# Antibody Fv design against an Actinomycetes SDR oxidoreductase

The target is an SDR family NAD(P)-dependent oxidoreductase from Actinomycetes, and the sequence used may be just one domain of it.

Target: MKIEGASSIVTGGAGGFGEAMVRRLVGAGSKVVIAGLAEDRGKALADYLGDAARFVLTDVTNEESVGAAVAAASELGPLRVAVIVHGGPAAGAQPQWRALPACDL

Starting Fv: VH: QVQLVQSGAEVKKPGSSVKVSCKASGGIFRDYSISWVRQAPGQGLEWMGGIILKKDTTNYAQKFQGRVTITADESTSTAYMELSSLRSEDTAVYYCARTPQGKRFGYNLDVWGQGTMVTVSS VL: QSVLTQPPSVSGAPGQRVTISCTGGNSNIGDGVFVHWYQQLPGAAPKLLIYGENKRPSGVPDRFSGSQSGTSASLAITGLQADDEADYYCQSVDILDKVLFFGGGTQLTVL

Backbone model:
Amino acid sequence: MKIEGASSIVTGGAGGFGEAMVRRLVGAGSKVVIAGLAEDRGKALADYLGDAARFVLTDVTNEESVGAAVAAASELGPLRVAVIVHGGPAAGAQPQWRALPACDL
Amino acid sequence: QVQLVQSGAEVKKPGSSVKVSCKASGGIFRDYSISWVRQAPGQGLEWMGGIILKKDTTNYAQKFQGRVTITADESTSTAYMELSSLRSEDTAVYYCARTPQGKRFGYNLDVWGQGTMVTVSS
Amino acid sequence: QSVLTQPPSVSGAPGQRVTISCTGGNSNIGDGVFVHWYQQLPGAAPKLLIYGENKRPSGVPDRFSGSQSGTSASLAITGLQADDEADYYCQSVDILDKVLFFGGGTQLTVL
């Protein structure tokens, strides 16, 4: 799967493992939506990465909120990658992201 | 090719100020971030502060807050660093360096000036 | 104010491989922050050697490489040459305060 010129979404992208995934995807040539609730850190990371990243305040349990993050990613480029990051045994948070029609992981 | 050319060496007395210039050629000056980095004799690199020209914003290392002022003149494509209340510990080589437009990989300093020696002695 | 820790010196013989470590905390080599590396030859200004963790500017030979994992970064130099004798600095950013940090520097001696 080719990700150069594509866009990606990383949920929880402004913390720990999520930030590592954002960095790796940007390094591979993807533009990235940092989706989550950590607004201060997420905006700082997006500003740091310049035109390669955008922060979108996202509640993964809210369908409209997730839809806004997907729309933002589609504006950056063809959405090819979705990374779902959670901070524990949170299987319940992941089903919302797996329903995204533009992502085939 | 982008080049950064700095003003010449200066000898200063304690308590005075110094203003070092950094003239850019090549590229589009407004697209740059310019950082100032000093190096005391036998010591490492120390970031002092920088200016993001497109956003007209400056950031300073806490150690220099209140003593350093960084400015730029777009009409001459020149950045300036002024350090006040000089003391002997401020004896160092002062470099300017740029971050290119886009900063996709954060703040890398891809072009450096030749350095300006500032000596503070009585 | 160096929040990035490097060994003060490393050495190696010609042709060998050396590595230089750079260790920080979450806010400066946090998982979302790229590390950059600079070479300073004696009497010269620093020069960008590695950017964006592992990318080389034009003119830097591929025997220089970088990596990051966790709160650490590493510069590797293979096929060590006398001309590699220099000081090496890592650099990162505190993204909240928009402040750049250099490591303390590592003096590489080629024996």
């Amino acid at each position: 799967m080719k990700i150069e010129g594509a866009s990606s979404i990383v949920t929880g992208g402004a913390g720990g493992f999520g930030e590592a995934m954002v960095r790796r995807l940007v390094g591979a040539g993807s533009k990235v939506v940092i989706a989550g609730l950590a607004e201060d850190r997420g905006k700082a990371l997006a500003d740091y990465l310049g035109d390669a990243a955008r922060f979108v305040l996202t509640d993964v349990t809210n369908e409209e909120s997730v839809g806004a993050a997907v729309a933002a990613a589609s504006e950056l480029g063809p959405l090819r990658v979705a990374v779902i990051v959670h901070g524990g045994p949170a299987a319940g948070a992941q089903p919302q992201w797996r329903a995204l029609p533009a992502c085939d992981l | 090719q982008v080049q950064l050319v700095q003003s010449g060496a200066e000898v200063k007395k304690p308590g005075s100020s110094v203003k070092v210039s950094c003239k850019a050629s090549g590229g589009i000056f407004r697209d740059y971030s310019i950082s100032w980095v000093r190096q005391a004799p036998g010591q490492g690199l120390e970031w002092m502060g920088g200016i993001i020209l497109k956003k007209d914003t400056t950031n300073y290392a806490q150690k220099f807050q209140g003593r350093v002022t960084i400015t730029a003149d777009e009409s001459t494509s020149t950045a300036y660093m002024e350090l006040s209340s000089l003391r002997s510990e401020d004896t160092a080589v002062y470099y300017c360096a740029r971050t290119p437009q886009g900063k996709r990989f954060g703040y890398n300093l891809d072009v450096w000036g030749q350095g300006t020696m500032v000596t503070v002695s009585s | 104010q160096s929040v990035l820790t490097q060994p003060p010196s490393v050495s190696g013989a010609p042709g060998q491989r050396v590595t230089i470590s750079c260790t920080g905390g979450n806010s400066n080599i946090g998982d979302g922050v790229f590390v950059h590396w600079y070479q300073q030859l004696p009497g010269a200004a620093p020069k960008l050697l590695i950017y964006g963790e592992n990318k080389r500017p034009s003119g830097v030979p591929d025997r220089f490489s970088g990596s990051q994992s966790g709160t650490s970064a590493s510069l590797a130099i293979t096929g060590l040459q006398a001309d590699d004798e220099a000081d090496y600095y890592c650099q990162s950013v505190d993204i909240l305060d928009k402040v750049l940090f250099f490591g303390g520097g590592t003096q590489l001696t080629v024996l």

The site spans two helical stretches, Gly16 to Ala28 and Asp40 to Leu49, and their adjoining loops. It mixes charged side chains (Glu19, Arg23, Arg41, Asp47) with nonpolar and aromatic ones (Val26, Leu45, Tyr48).

All structures here are modeled, and every effect on binding is a prediction drawn from them. Numbering runs sequentially along each chain. Binder residues are marked VH or VL, and unmarked residues belong to the target. Each mutant is built on, and compared with, the best design so far, called the parent.

## VH Arg104 to Asn, VH Phe105 to Leu, VL Lys98 to Arg

In summary, these changes are a predicted setback. In CDR-H3, VH Arg104 hydrogen-bonds to the backbone of Val26, Gly29 and Ser30, whereas the shorter Asn makes no lasting contact. In CDR-L3, VL Arg98 fails to keep the lysine's salt bridge to Asp47. VH position 105 only grazes the target as either Phe or Leu. The lost polar contacts probably matter, though their effects cannot be separated. The starting design remains the parent.

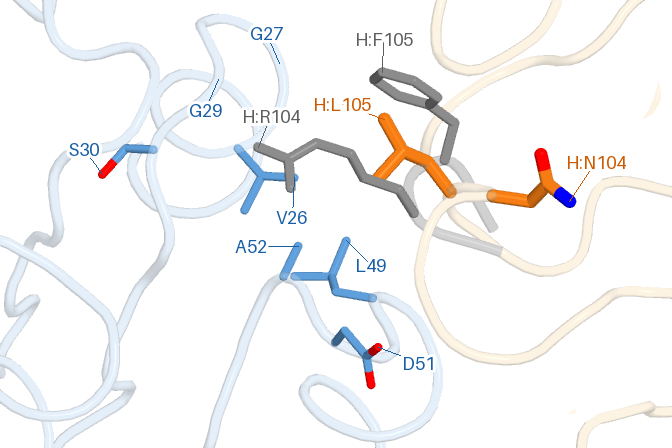
VH Arg104 to Asn and Phe105 to Leu near Val26, Gly29 and Ser30, with old side chains gray, new ones orange and target residues blue. Throughout, dashed lines are the polar contacts of just the one model drawn; some don't hold up in repeat predictions, and the text doesn't count them.

## VH Gly106 to Ser

With this change, predicted binding stays put. Gly and Ser both just brush Tyr48 from CDR-H3, so the added hydroxyl appears to fit without contributing. The change is not kept.

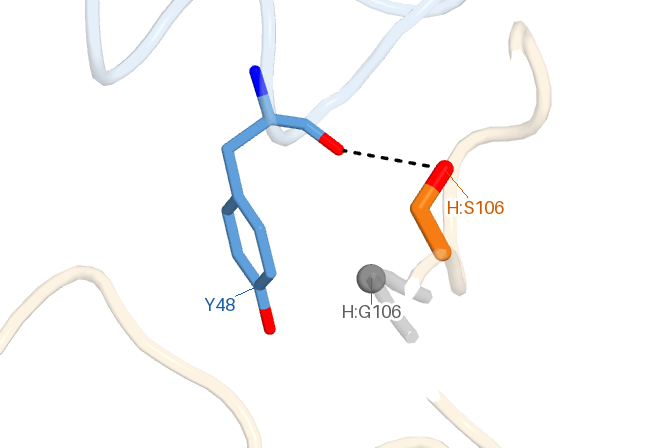
VH Gly106 to Ser beside Tyr48.

## VH Gly106 to Ser, VL Asn28 to Arg, VL Gly30 to Val

Once these changes are made, the modeled interaction is strengthened. In CDR-L1, VL Asn28 has no steady contact, but Arg reaches far enough to form a salt bridge with Glu19 and a hydrogen bond to the Ala14 backbone. It also lies against Arg41, despite their like charges.

VH Ser106 now packs against Tyr48 and hydrogen-bonds to its backbone, while VL Val30 stays clear of the target. VL Asp31 gains salt bridges to Arg23 and Arg24, although it and VL Gly32 lose their contacts with Glu19. Since the serine was neutral alone, the CDR-L1 changes are probably needed for the gain. This mutant becomes the parent.

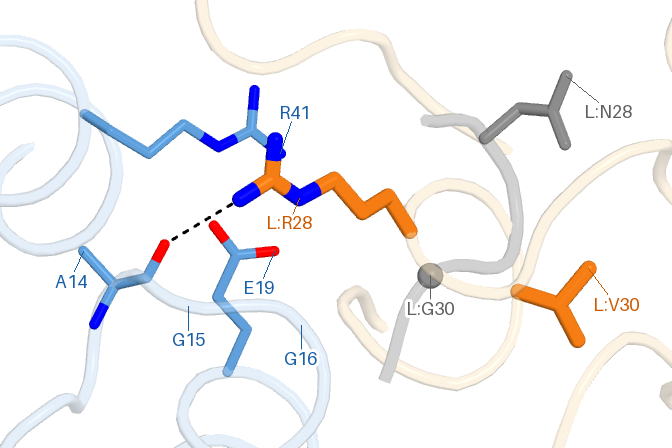
VL Asn28 to Arg and Gly30 to Val near Ala14, Glu19 and Arg41, with the old binder overlaid on the new pose.

## VH Thr99 to Ile, VH Arg104 to Glu, VL Arg28 to Asn

When introduced together, these changes severely impair predicted binding, and no reliable pose emerges. VH Thr99 has no steady target contact, but both arginines do. Glu at VH 104 cannot donate a side-chain hydrogen bond to the Val26 backbone, and Asn at VL 28 gives up the charge that pairs with Glu19. Either loss could contribute. The parent is retained.

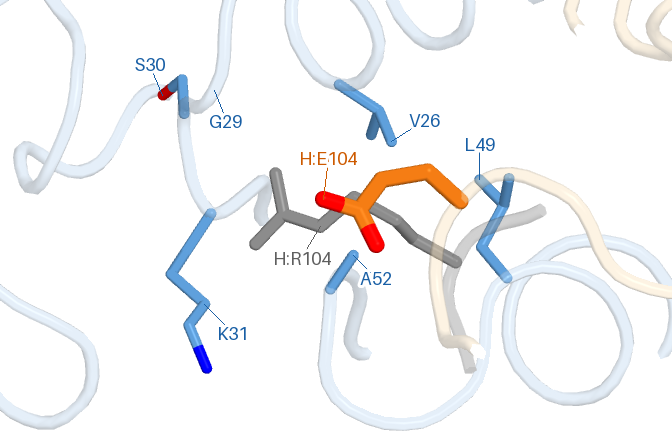
VH Arg104 to Glu near Val26, Gly29 and Ala52.

## VL Arg28 to Leu

Predicted affinity following this change decreases relative to the parent. Leu loses the arginine's contacts with Ala14, Glu19 and Arg41, and the VL Asp31 salt bridges disappear too. This single change supports a real role for VL Arg28, probably through its reach and positive charge. The arginine stays.

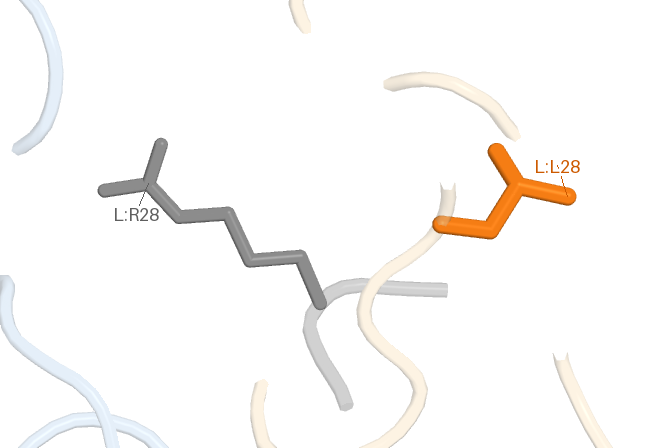
VL Arg28 to Leu, with the old binder overlaid on the new pose.

## VL Lys55 to Arg

There is reason to expect that this change makes binding stronger. From CDR-L2, both Lys and Arg hydrogen-bond to the backbone of Gly27, at the end of a target helix. The guanidinium group may meet that backbone with better geometry, but no new contact explains the gain. The change is carried forward.

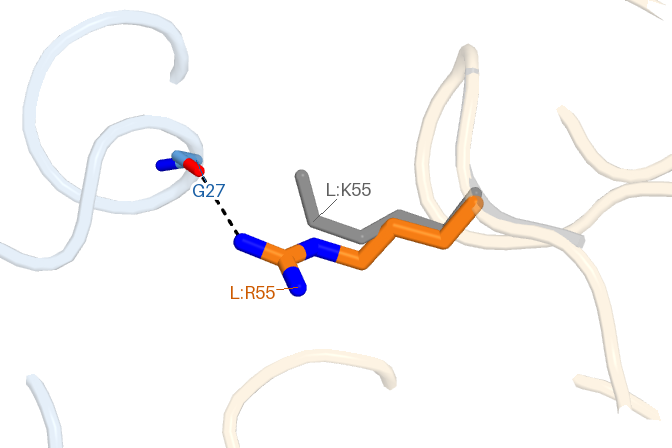
VL Lys55 to Arg beside Gly27.

## VH Arg104 to Met, VH Ser106 to Tyr, VL Val33 to Glu

This set amounts to a major predicted setback, with no dependable model of the complex. Met lacks the donor groups that VH Arg104 offers Val26. VH Ser106 and VL Val33, in CDR-L1, both sit against Tyr48, so a bulky ring and a negative charge may fit poorly there. No single cause can be assigned, and the set is dropped.

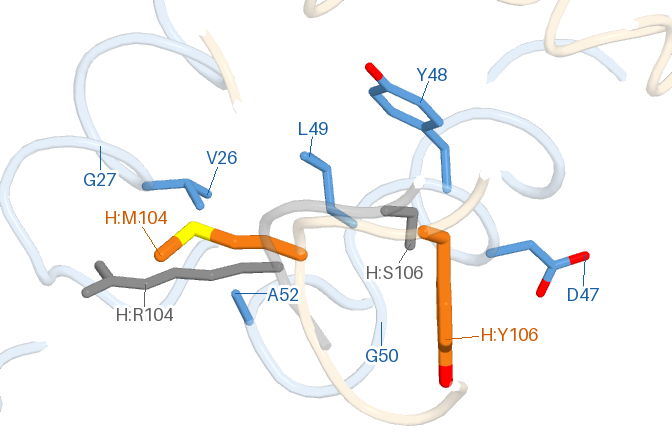
VH Arg104 to Met and Ser106 to Tyr near Val26, Tyr48 and Leu49.

## VH Lys54 to Arg, VH Thr99 to Ser, VH Leu109 to Met

With these changes, predicted binding goes up. VH 54 lies in CDR-H2 and the others in CDR-H3, and none touches the target steadily before or after. VH Arg104 gains a hydrogen bond to the Gly27 backbone and stops packing against Ala52. The conservative substitutions may adjust how the loops sit, but that is an inference and none can be credited alone. All three pass into the new parent.

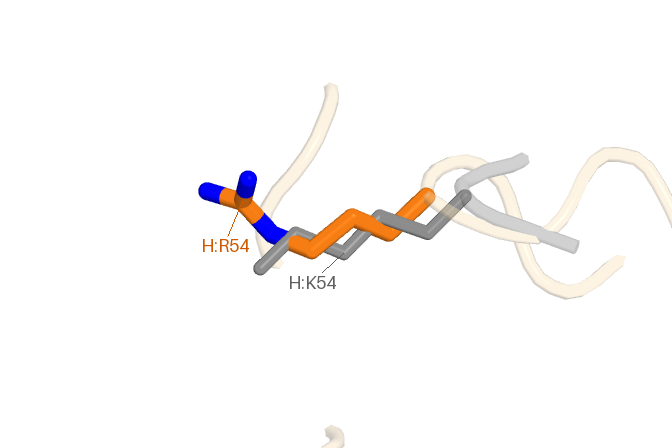
Close-up of VH Lys54 to Arg.

## VL Leu96 to Val

Once this change is made, the modeled interaction is about the same as in the parent. Both side chains rest against Arg41 from CDR-L3, suggesting that the smaller one suffices. The parent keeps Leu.

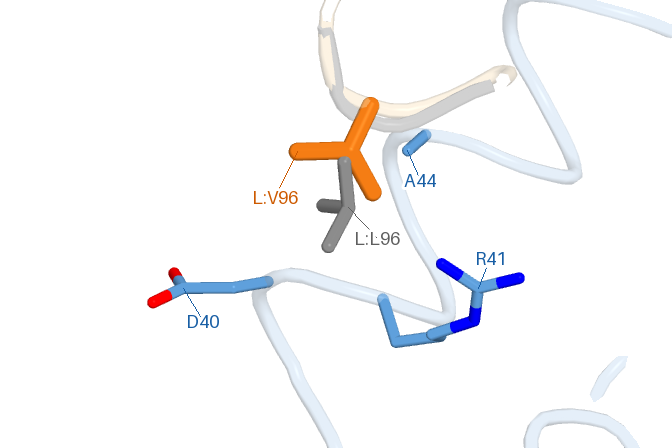
VL Leu96 to Val near Asp40, Arg41 and Ala44.

## VH Gly102 to Val, VH Tyr107 to Gly, VL Phe34 to Met

When introduced into this binder, these changes greatly impair predicted binding, leaving its placement uncertain. In the parent, VL Phe34 of CDR-L1 nestles among Arg23, Val26, Gly27, Tyr48 and Leu49, bridging the two helices, and VH Tyr107 also presses on Tyr48. Removing both rings plausibly hollows out the interface. Val may also disturb the backbone hydrogen bond between VH Gly102 and Asp51. None is kept.

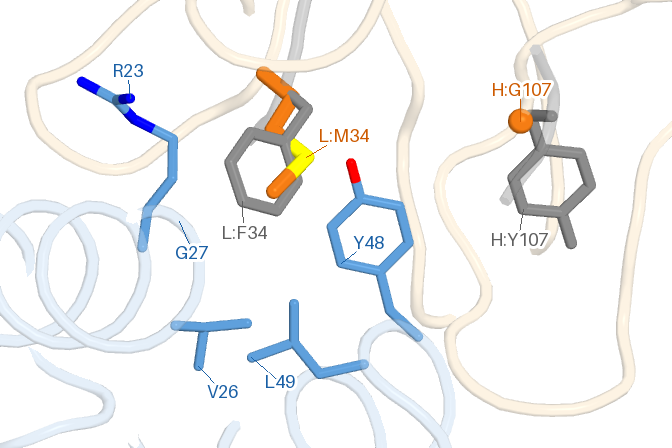
VL Phe34 to Met and VH Tyr107 to Gly near Arg23, Val26 and Tyr48, with the mutant overlaid on the parent's pose.

## VL Val33 to Gly

Against the parent, computed affinity decreases with this change. VL Val33 packs against Tyr48 and hydrogen-bonds to Arg23 through its own backbone, while Gly scarcely meets either. VL Arg28 also loses its hold on Ala14 and Glu19, suggesting that the branched valine steadies CDR-L1 as a whole. Val is retained.

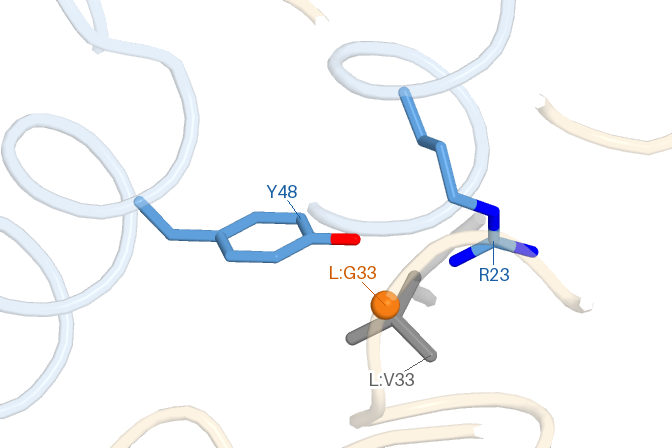
VL Val33 to Gly beside Arg23 and Tyr48.

## VL Glu53 to Trp

This change can be expected to make binding weaker. VL Glu53, in CDR-L2, forms a salt bridge with Arg23. Trp instead lies against Arg24 and Gly27, and VH Arg104 loses its hydrogen bond to Gly27. The new packing apparently does not repay the lost polar contacts, and Glu stays.

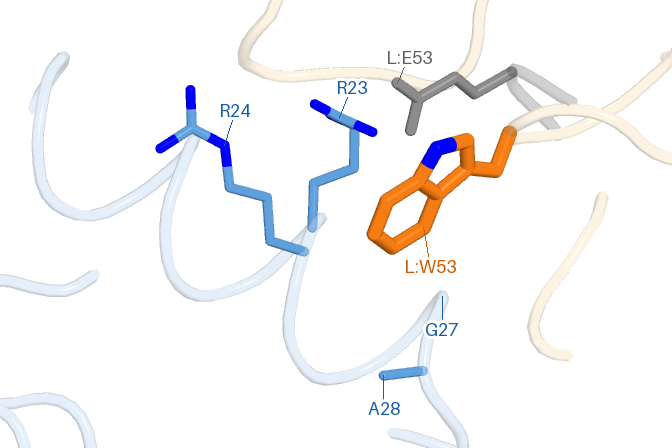
VL Glu53 to Trp near Arg23, Arg24 and Gly27.

## VL Asp31 to Asn

Overall, this is a neutral change for predicted binding. Asn gives up the salt bridges to Arg23 and Arg24, but keeps the main-chain hydrogen bond to Arg23 and adds one to the Gly16 backbone. The exchange seems roughly even, so a negative charge looks optional here. The parent keeps Asp.

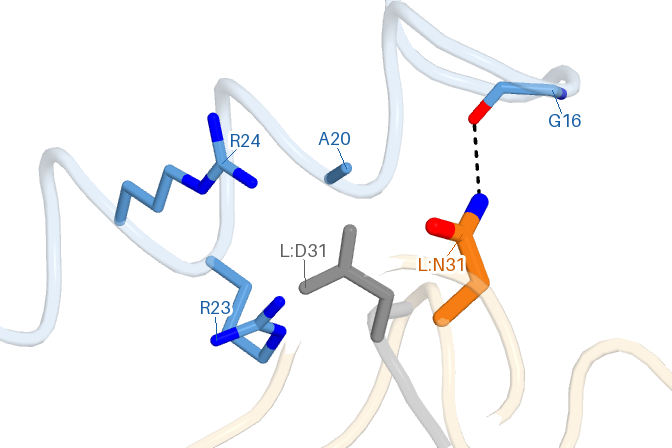
VL Asp31 to Asn near Gly16, Arg23 and Arg24.

## VH Gly102 to Gln, VH Arg104 to Lys, VL Phe34 to Ser

With this combination, predicted binding goes down sharply, and no trustworthy pose is found. Ser is too small to fill the space VL Phe34 occupies between the helices. Lys keeps the charge of VH Arg104 but may not reproduce its hydrogen bonds to Val26 and Gly27, and Gln may strain the loop near Asp51. These causes remain entangled, and the parent stands.

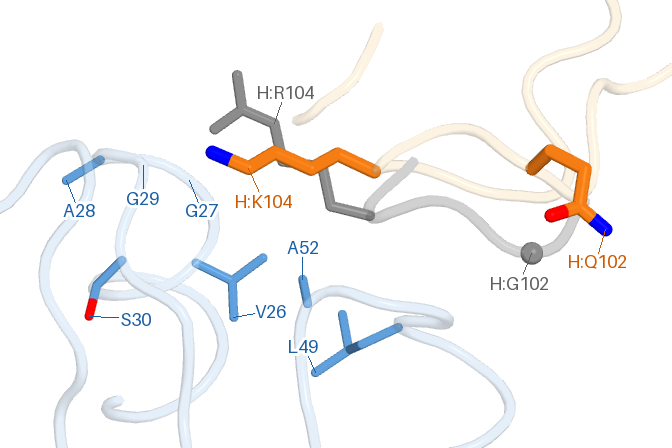
VH Arg104 to Lys and Gly102 to Gln near Val26, Gly27 and Ala52, with the mutant overlaid on the parent's pose.

## VH Ser106 to Met, VL Phe34 to Ser, VL Val93 to Trp

Once these changes are made, the predicted interaction is badly undermined, again without a credible pose. All three positions contact Tyr48 in the parent. Met removes the hydroxyl of VH Ser106, Ser removes the ring of VL Phe34, and Trp may crowd the spot that VL Val93 fills from CDR-L3. The changes are discarded.

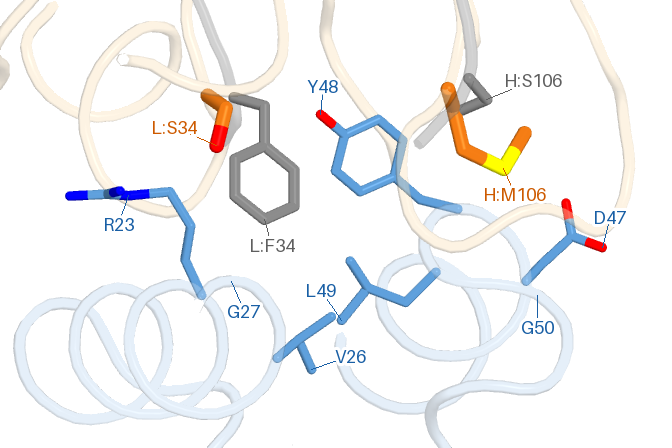
VL Phe34 to Ser and VH Ser106 to Met near Arg23, Val26 and Tyr48, with the mutant overlaid on the parent's pose.

## The resulting design

The best design is the current parent, carrying VH Arg54, Ser99, Ser106 and Met109 with VL Arg28, Val30 and Arg55. It is predicted to bind far better than the starting Fv, with a confidently modeled interface.

Final Fv: VH: QVQLVQSGAEVKKPGSSVKVSCKASGGIFRDYSISWVRQAPGQGLEWMGGIILRKDTTNYAQKFQGRVTITADESTSTAYMELSSLRSEDTAVYYCARSPQGKRFSYNMDVWGQGTMVTVSS VL: QSVLTQPPSVSGAPGQRVTISCTGGNSRIVDGVFVHWYQQLPGAAPKLLIYGENRRPSGVPDRFSGSQSGTSASLAITGLQADDEADYYCQSVDILDKVLFFGGGTQLTVL

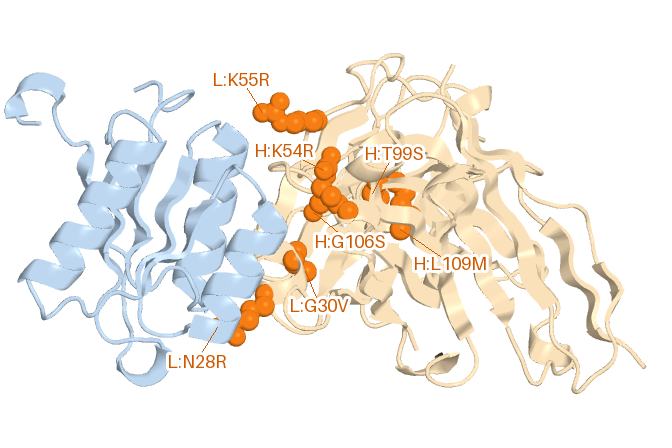
The final complex, with the target pale blue, the binder pale orange and side chains that differ from the start as orange spheres.

## What this target wants from a binder

The predictions favor a nonpolar center around Tyr48, with aromatics at VL 34 and VH 107, compact branched residues at VL 33, 93 and 95, and a small one at VH 106. Of these, VL Val33 is the only one whose value is shown by a single change; the others rest on contacts and combined changes.

Around the rim, they favor long, positively charged side chains: Arg at VL 28 for Glu19 and Ala14, and Arg at VL 55 and VH 104 for the backbone at Val26 and Gly27. Lysines at VH 55 and VL 98 pair with Asp47, and VL Glu53 pairs with Arg23. VL 31 accepts Asp or Asn, and VL 96 accepts Leu or Val.

The models argue against trading the charges at VL 28 or VL 53 for hydrophobic bulk, and against Gly at VL 33. Every mutant that replaces VH Arg104, VH Gly102 or VL Phe34 also fares worse, though always alongside other changes.